# Recognition of a NIPSNAP Domain by a Nanobody

The target, a NIPSNAP domain-containing protein from an Actinomycetota bacterium: MTRIADVDYYEPKPGQAMAMLGQFAEAKALMIKAGASEVVVAQSQGGTSPGTFVFQVQYESGATFGATVDGLTTNQAWMEFWARISENPTATLVRHEMFTGVDI

The starting nanobody: QVQLQESGGGLVQAGGSLRLSCAASGSISNFLATTWYRQAPGKQREWVATMSLTGKTTYASSVEGRFTLSRDNAKNTVYLQMNSLKPEDTAVYYCNLFRYFASYWGQGTQVTVSS

Backbone model:
């Protein structure tokens, strides 16, 4: 199975870091219920974008990723959460990366 | 930063057709879904249709059977084909791209359907 990591880097808007982290916690719970295998939240401490926050959603396979994303289009809890986020954004997307697992 | 530009709106007689385009300045395959909304004067913004990253489409009951989503990933463009238009379809149409915590909107395109 090809594991997937869908990784977003966010910069909180001024004064909004705690609000953003609260939204991350809510989104983590929603994504796990929707089919993600894990959600990792971290803060970059160096490199290209120090201080940005990572929101990484993991999936067991490409098939699970596709099914989860398709399910979001009819997931009422997700759509209600998304409406709130869209009306009162707390963060800016800096970068997105997608990885596939490499077995070694 | 992704920028969206809707186009293809205009004035059309009832029963007619229009094709809206939503062109993105970046890859649309990086987003979880592409969504069309519409807003008539004095009304709340209404969901119209969504295409997921895998291409699955879902429609509001008021437009199902008349509207069709498609996309061209090479051109970073999503299309909304609107057939059998009714005066009730008169609105500004907005496209939206989103990821987990980021939402991008276009400026809107006006569709006016005369009776």
């Amino acid at each position: 199975m090809t594991r997937i990591a869908d990784v977003d880097y966010y910069e909180p808007k001024p004064g909004q870091a705690m609000a953003m982290l609260g939204q991350f916690a809510e989104a983590k719970a929603l994504m796990i219920k929707a089919g993600a295998s894990e959600v990792v939240v971290a803060q970059s401490q160096g490199g290209t974008s120090p201080g940005t926050f990572v929101f990484q959603v993991q999936y067991e396979s490409g098939a699970t990723f596709g099914a989860t994303v398709d399910g979001l289009t009819t997931n009422q809890a997700w759509m209600e959460f998304w409406a709130r986020i869209s009306e009162n954004p707390t963060a800016t997307l800096v970068r997105h990366e997608m990885f596939t697992g490499v077995d070694i | 930063q992704v920028q969206l530009q809707e186009s293809g709106g205009g004035l059309v007689q009832a029963g007619g057709s229009l094709r809206l385009s939503c062109a993105a300045s970046g890859s649309i395959s990086n987003f979880l879904a592409t969504t069309w909304y519409r807003q008539a004067p004095g009304k709340q913004r209404e969901w119209v249709a969504t295409m997921s990253l895998t291409g699955k489409t879902t429609y509001a009951s008021s437009v199902e059977g008349r509207f069709t989503l498609s996309r061209d990933n090479a051109k970073n463009t999503v299309y909304l084909q609107m057939n059998s238009l009714k005066p009730e379809d008169t609105a500004v149409y907005y496209c939206n791209l989103f990821r987990y915590f980021a939402s991008y909107w276009g400026q809107g395109t006006q569709v006016t359907v005369s009776s």

The target site combined strands bearing D6, D8, Y10, F55 and H96 with helices bearing F24, M31, D70, W78 and W82. The binder's CDR3 loop spanned both, while CDR2 lay along target residues F65 to T74. Numbering is sequential along each chain, not by antibody convention.

All structures and binding outcomes here were computed predictions, and none came from an assay. Each design was compared with the parent sequence, the best up to that point.

## 1. S52->Q and F98->G

The model estimated that these substitutions diminished binding. Binder S52 had hydrogen-bonded to target D70, whereas glutamine rested against target T73. Glycine removed the ring that had met target W78 and W82. Either loss could have been responsible.

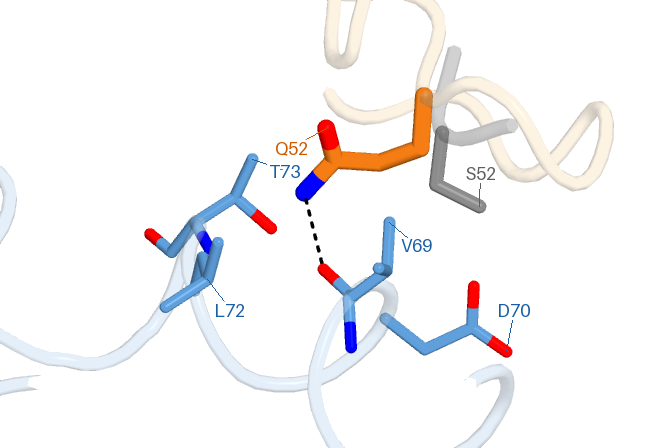
S52->Q near target D70 and T73, with the old side chain gray, the new one orange and target residues blue. Each close-up shows one of several predicted models, with close polar atoms joined by dashes; the discussion ignores those that don't recur across predictions.

## 2. Y100->F

For Y100->F, the predicted verdict was a loss. The ring stayed against target M31, F55 and V57, but hydrogen bonds to target D6 and Y59 disappeared. The hydroxyl probably helped an aromatic ring suit this partly polar pocket.

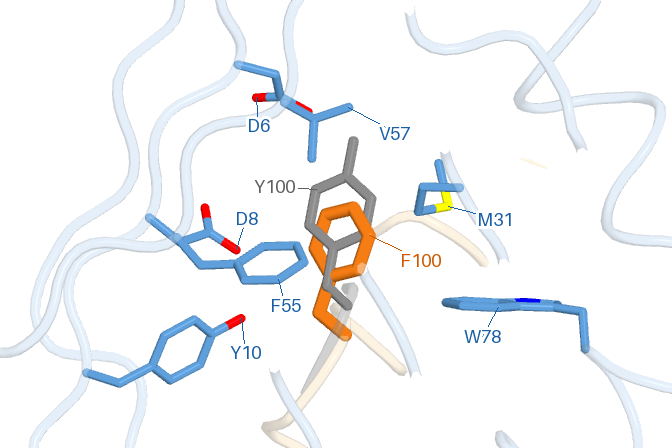
Y100->F among target D6, M31, F55 and V57.

## 3. N30->E

N30->E was predicted to be neutral for binding and was not retained. Both side chains only grazed target H96, so the added charge apparently had little to engage.

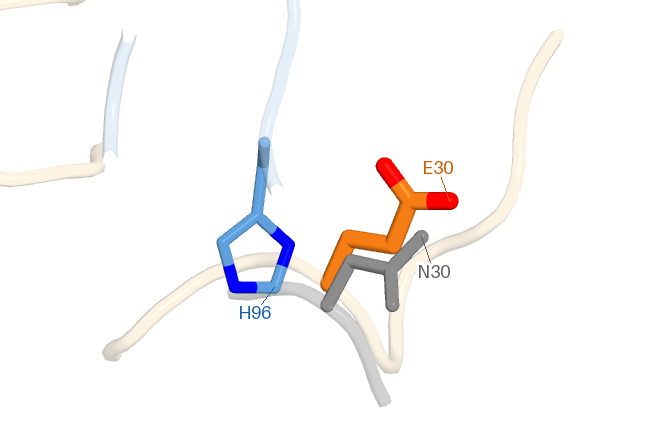
N30->E beside target H96.

## 4. F101->L and S103->W

The binder bearing this pair outperformed the parent sequence in prediction and replaced it. Leucine preserved the backbone hydrogen bond to target Y10 and the packing in a largely hydrophobic pocket that included target F24, F55 and F81. Tryptophan extended serine's contact with target S86 to W82, I85 and P89, while binder I28 gained packing around target H96. Neither substitution could be credited separately.

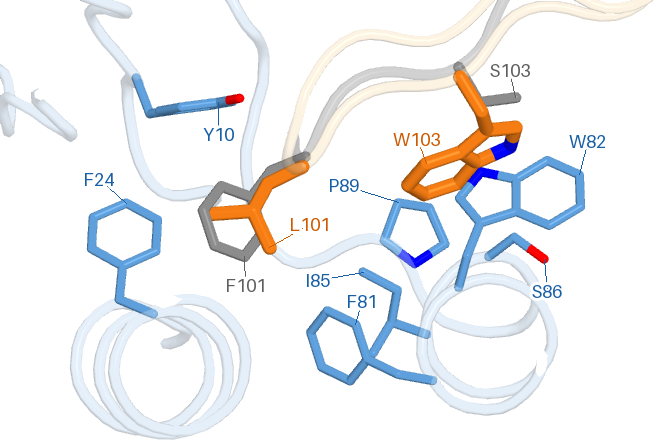
F101->L and S103->W with target Y10, F24, W82 and I85.

## 5. N30->F and L101->F

Following these substitutions, the modelled complex was less stable. Binder position 30 still met target H96, and the restored F101 kept the pocket contacts and added target I85. Binder I28 lost its packing, but the contacts offered no clear explanation.

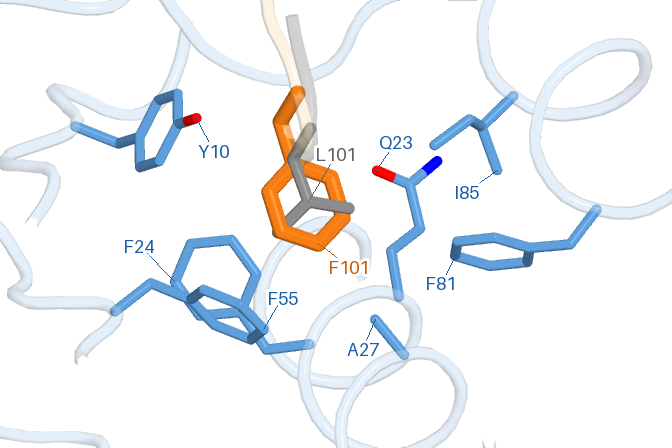
L101->F among target Y10, F24, F81 and I85.

## 6. A33->Q and F98->K

The model estimated that this pair boosted binding, and both entered the parent sequence. Alanine had scarcely reached target T73, whereas the longer, polar glutamine hydrogen-bonded to the backbone of target L72. Binder F98 had by now only skimmed target W78 and W82; lysine lay against W82, where a cation could suit the aromatic ring. Binder N30 also gained a hydrogen bond to target H96. Either substitution might have supplied the benefit.

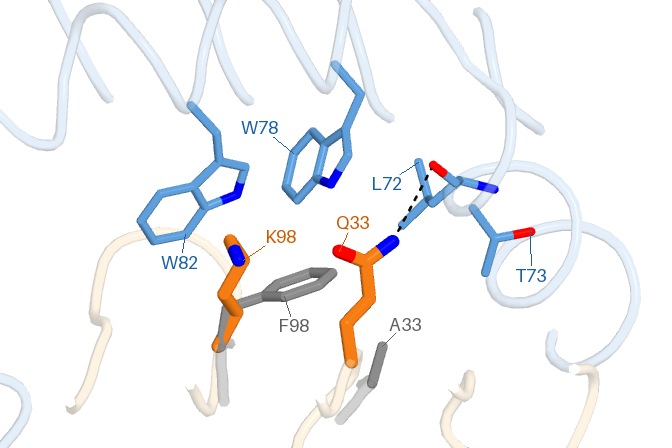
A33->Q and F98->K with target L72, T73, W78 and W82.

## 7. R99->F

The computed verdict on R99->F was a large loss. Arginine had formed salt bridges with target D6 and D8 and a hydrogen bond with target H96. Phenylalanine met only target W82, presumably leaving the two carboxylates without a countercharge.

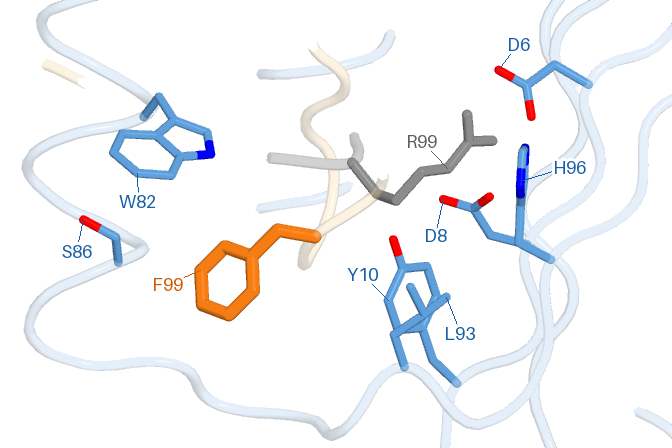
R99->F near target D6, D8, W82 and H96.

## 8. S52->W and L53->G

This pair was predicted to be strongly unfavorable for binding. Tryptophan traded serine's hydrogen bond to target D70 for contact with target T73, and glycine gave up leucine's packing against target F65. Binder Q33 also lost its bond to target L72, suggesting a disturbance beyond CDR2.

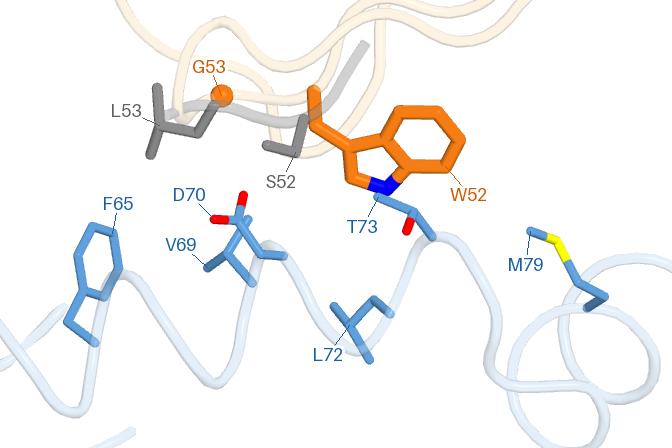
S52->W and L53->G near target F65, D70 and T73.

## 9. S52->A and L101->Y

The binder bearing these substitutions was predicted to underperform the parent sequence. Alanine touched target V69 but lost the bond to target D70. Tyrosine gained hydrogen bonds to target Q23 and T90 while leaving target A27 and F55. The new bonds apparently did not repay the losses.

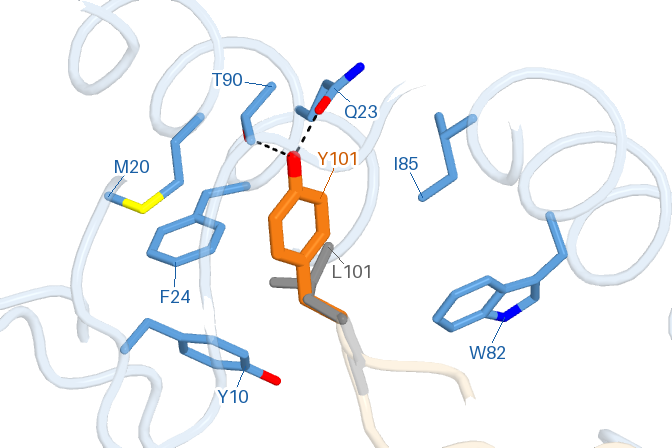
L101->Y among target Y10, Q23, F24 and T90.

## 10. S29->Y and R99->Y

With these substitutions, the complex was computed to be far less stable. Binder S29 had only brushed target H96, whereas R99 had paired with target D6 and D8. Loss of that positive charge was a plausible cause, but the binder could not be placed reliably, so its new contacts were unknown.

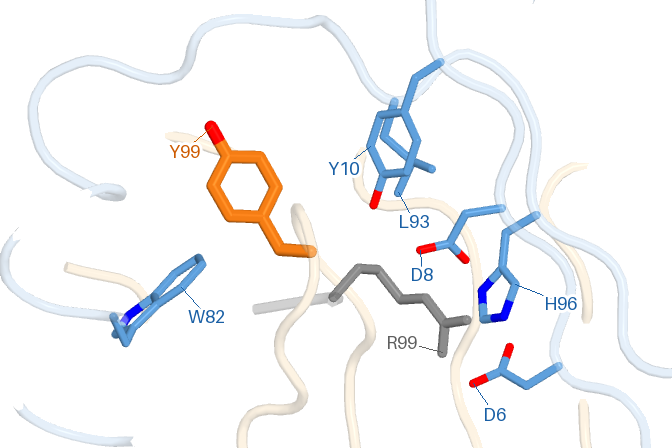
R99->Y with target D6, D8 and H96.

## 11. L53->F and R99->S

The model estimated that this pair greatly diminished binding. Phenylalanine, like leucine, rested on target F65. Serine offered a hydrogen bond to target Y10 in place of arginine's salt bridges, again pointing to binder position 99 as the likelier cause.

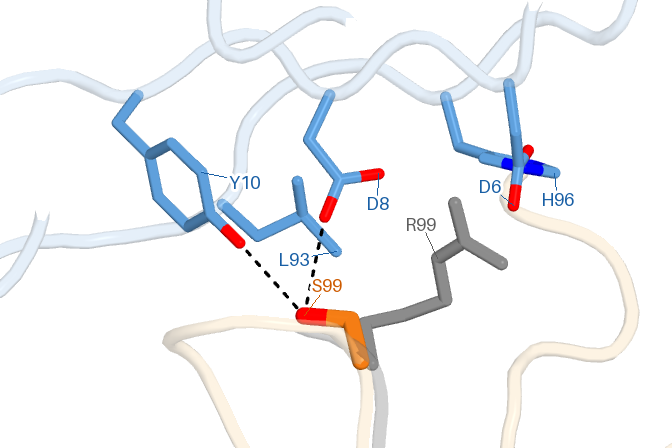
R99->S near target D6, D8 and Y10.

## 12. W103->G

For W103->G, the predicted verdict was a gain, and glycine joined the parent sequence. Packing against target W82, I85, S86 and P89 shrank to a glancing contact with W82, and binder I28 lost its contacts. However, binder L32 and Q33 now engaged target W78, and framework W47 reached target M79. Removing the bulky ring may have let the binder settle better against this helix.

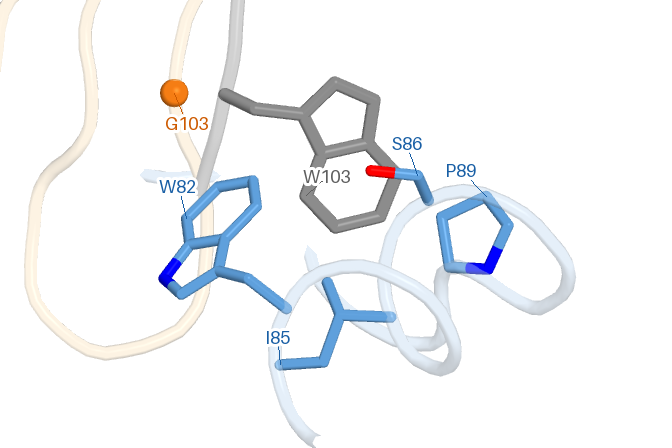
W103->G beside target W82, I85, S86 and P89.

## 13. R99->F and Y100->F

Together, these substitutions were highly unfavorable for predicted binding. The backbone hydrogen bonds and much of the packing survived, but the salt bridges to target D6 and D8 vanished, as did the hydroxyl's bonds to target D6 and Y59. Nonpolar contact seemed unable to replace this polar network.

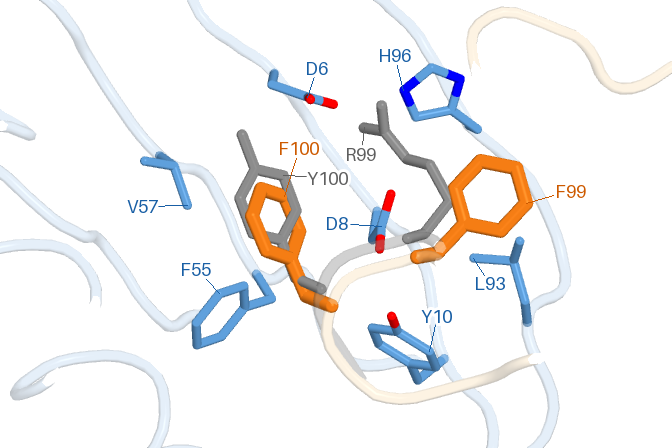
R99->F and Y100->F with target D6, D8, F55 and H96.

## 14. K56->R and Y100->I

In prediction, the binder bearing this pair performed like the parent sequence, which was kept. Arginine preserved lysine's contact with target D70. Isoleucine lost tyrosine's hydrogen bonds but packed against target M31, F55 and W78, and its backbone bonded to target Y10 and W82. Those contacts, or the arginine, may have compensated.

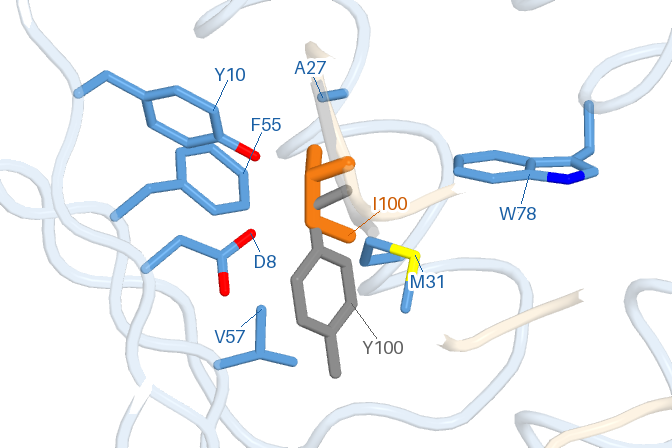
Y100->I among target Y10, M31, F55 and W78.

## 15. L53->W and R99->K

Following these substitutions, the predicted complex was less stable. Tryptophan maintained the contact with target F65, and lysine kept the salt bridges to target D6 and D8. The contacts did not explain the decline, which could have come from either substitution.

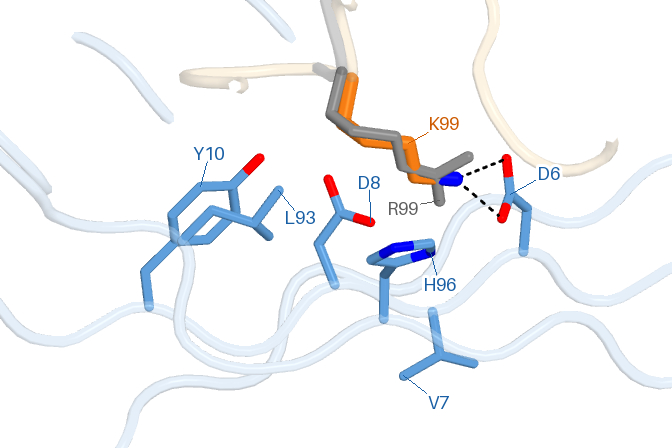
R99->K near target D6, D8, L93 and H96.

## 16. R99->L and Y100->E

The model estimated that this pair sharply diminished binding. No trustworthy arrangement of the complex emerged. The substitutions removed a positive charge and added a negative one where the binder had engaged target D6 and D8, so electrostatic repulsion was a reasonable inference.

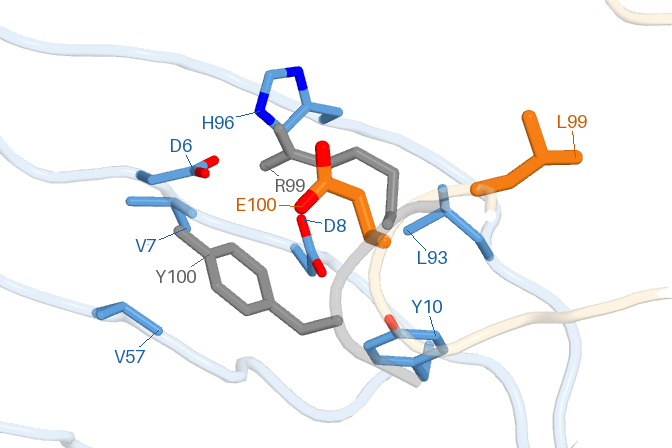
R99->L and Y100->E with target D6, D8 and V57.

## The resulting binder and the target's preferences

The best sequence came from design 12: QVQLQESGGGLVQAGGSLRLSCAASGSISNFLQTTWYRQAPGKQREWVATMSLTGKTTYASSVEGRFTLSRDNAKNTVYLQMNSLKPEDTAVYYCNLKRYLAGYWGQGTQVTVSS

It differed from the start by A33->Q, F98->K, F101->L and S103->G. Its predicted binding was far better, and its interface was modelled with confidence.

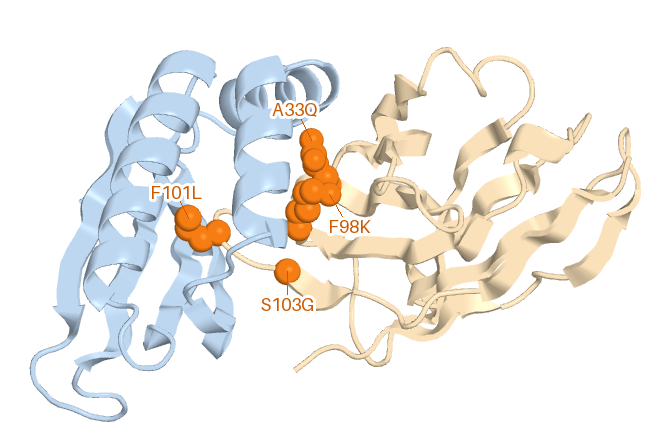
The final complex, with the target pale blue, the binder pale orange and side chains differing from the start as orange spheres.

Above all, the predictions favored arginine at binder position 99, facing target D6 and D8. Every design with an uncharged residue there fared far worse, and lysine, tried only alongside L53->W, also fell short. Position 100 suited tyrosine, which combined packing with hydrogen bonding, although isoleucine was tolerated alongside K56->R. Leucine at 101 filled the neighboring hydrophobic pocket, but was compared with aromatic residues only in paired substitutions.

Along the target helices, the favored binder had a hydrogen-bonding glutamine at 33, lysine at 98 against target W82, and glycine rather than tryptophan at 103. It retained a small hydroxyl side chain at 52 for target D70 and leucine at 53 for target F65, although neither position was varied alone.

The predictions argued against removing the positive charge opposite the target's aspartate pair and against phenylalanine at binder position 100. More tentatively, they discouraged an acidic residue at 100 and the loss of the hydrogen bond from binder S52.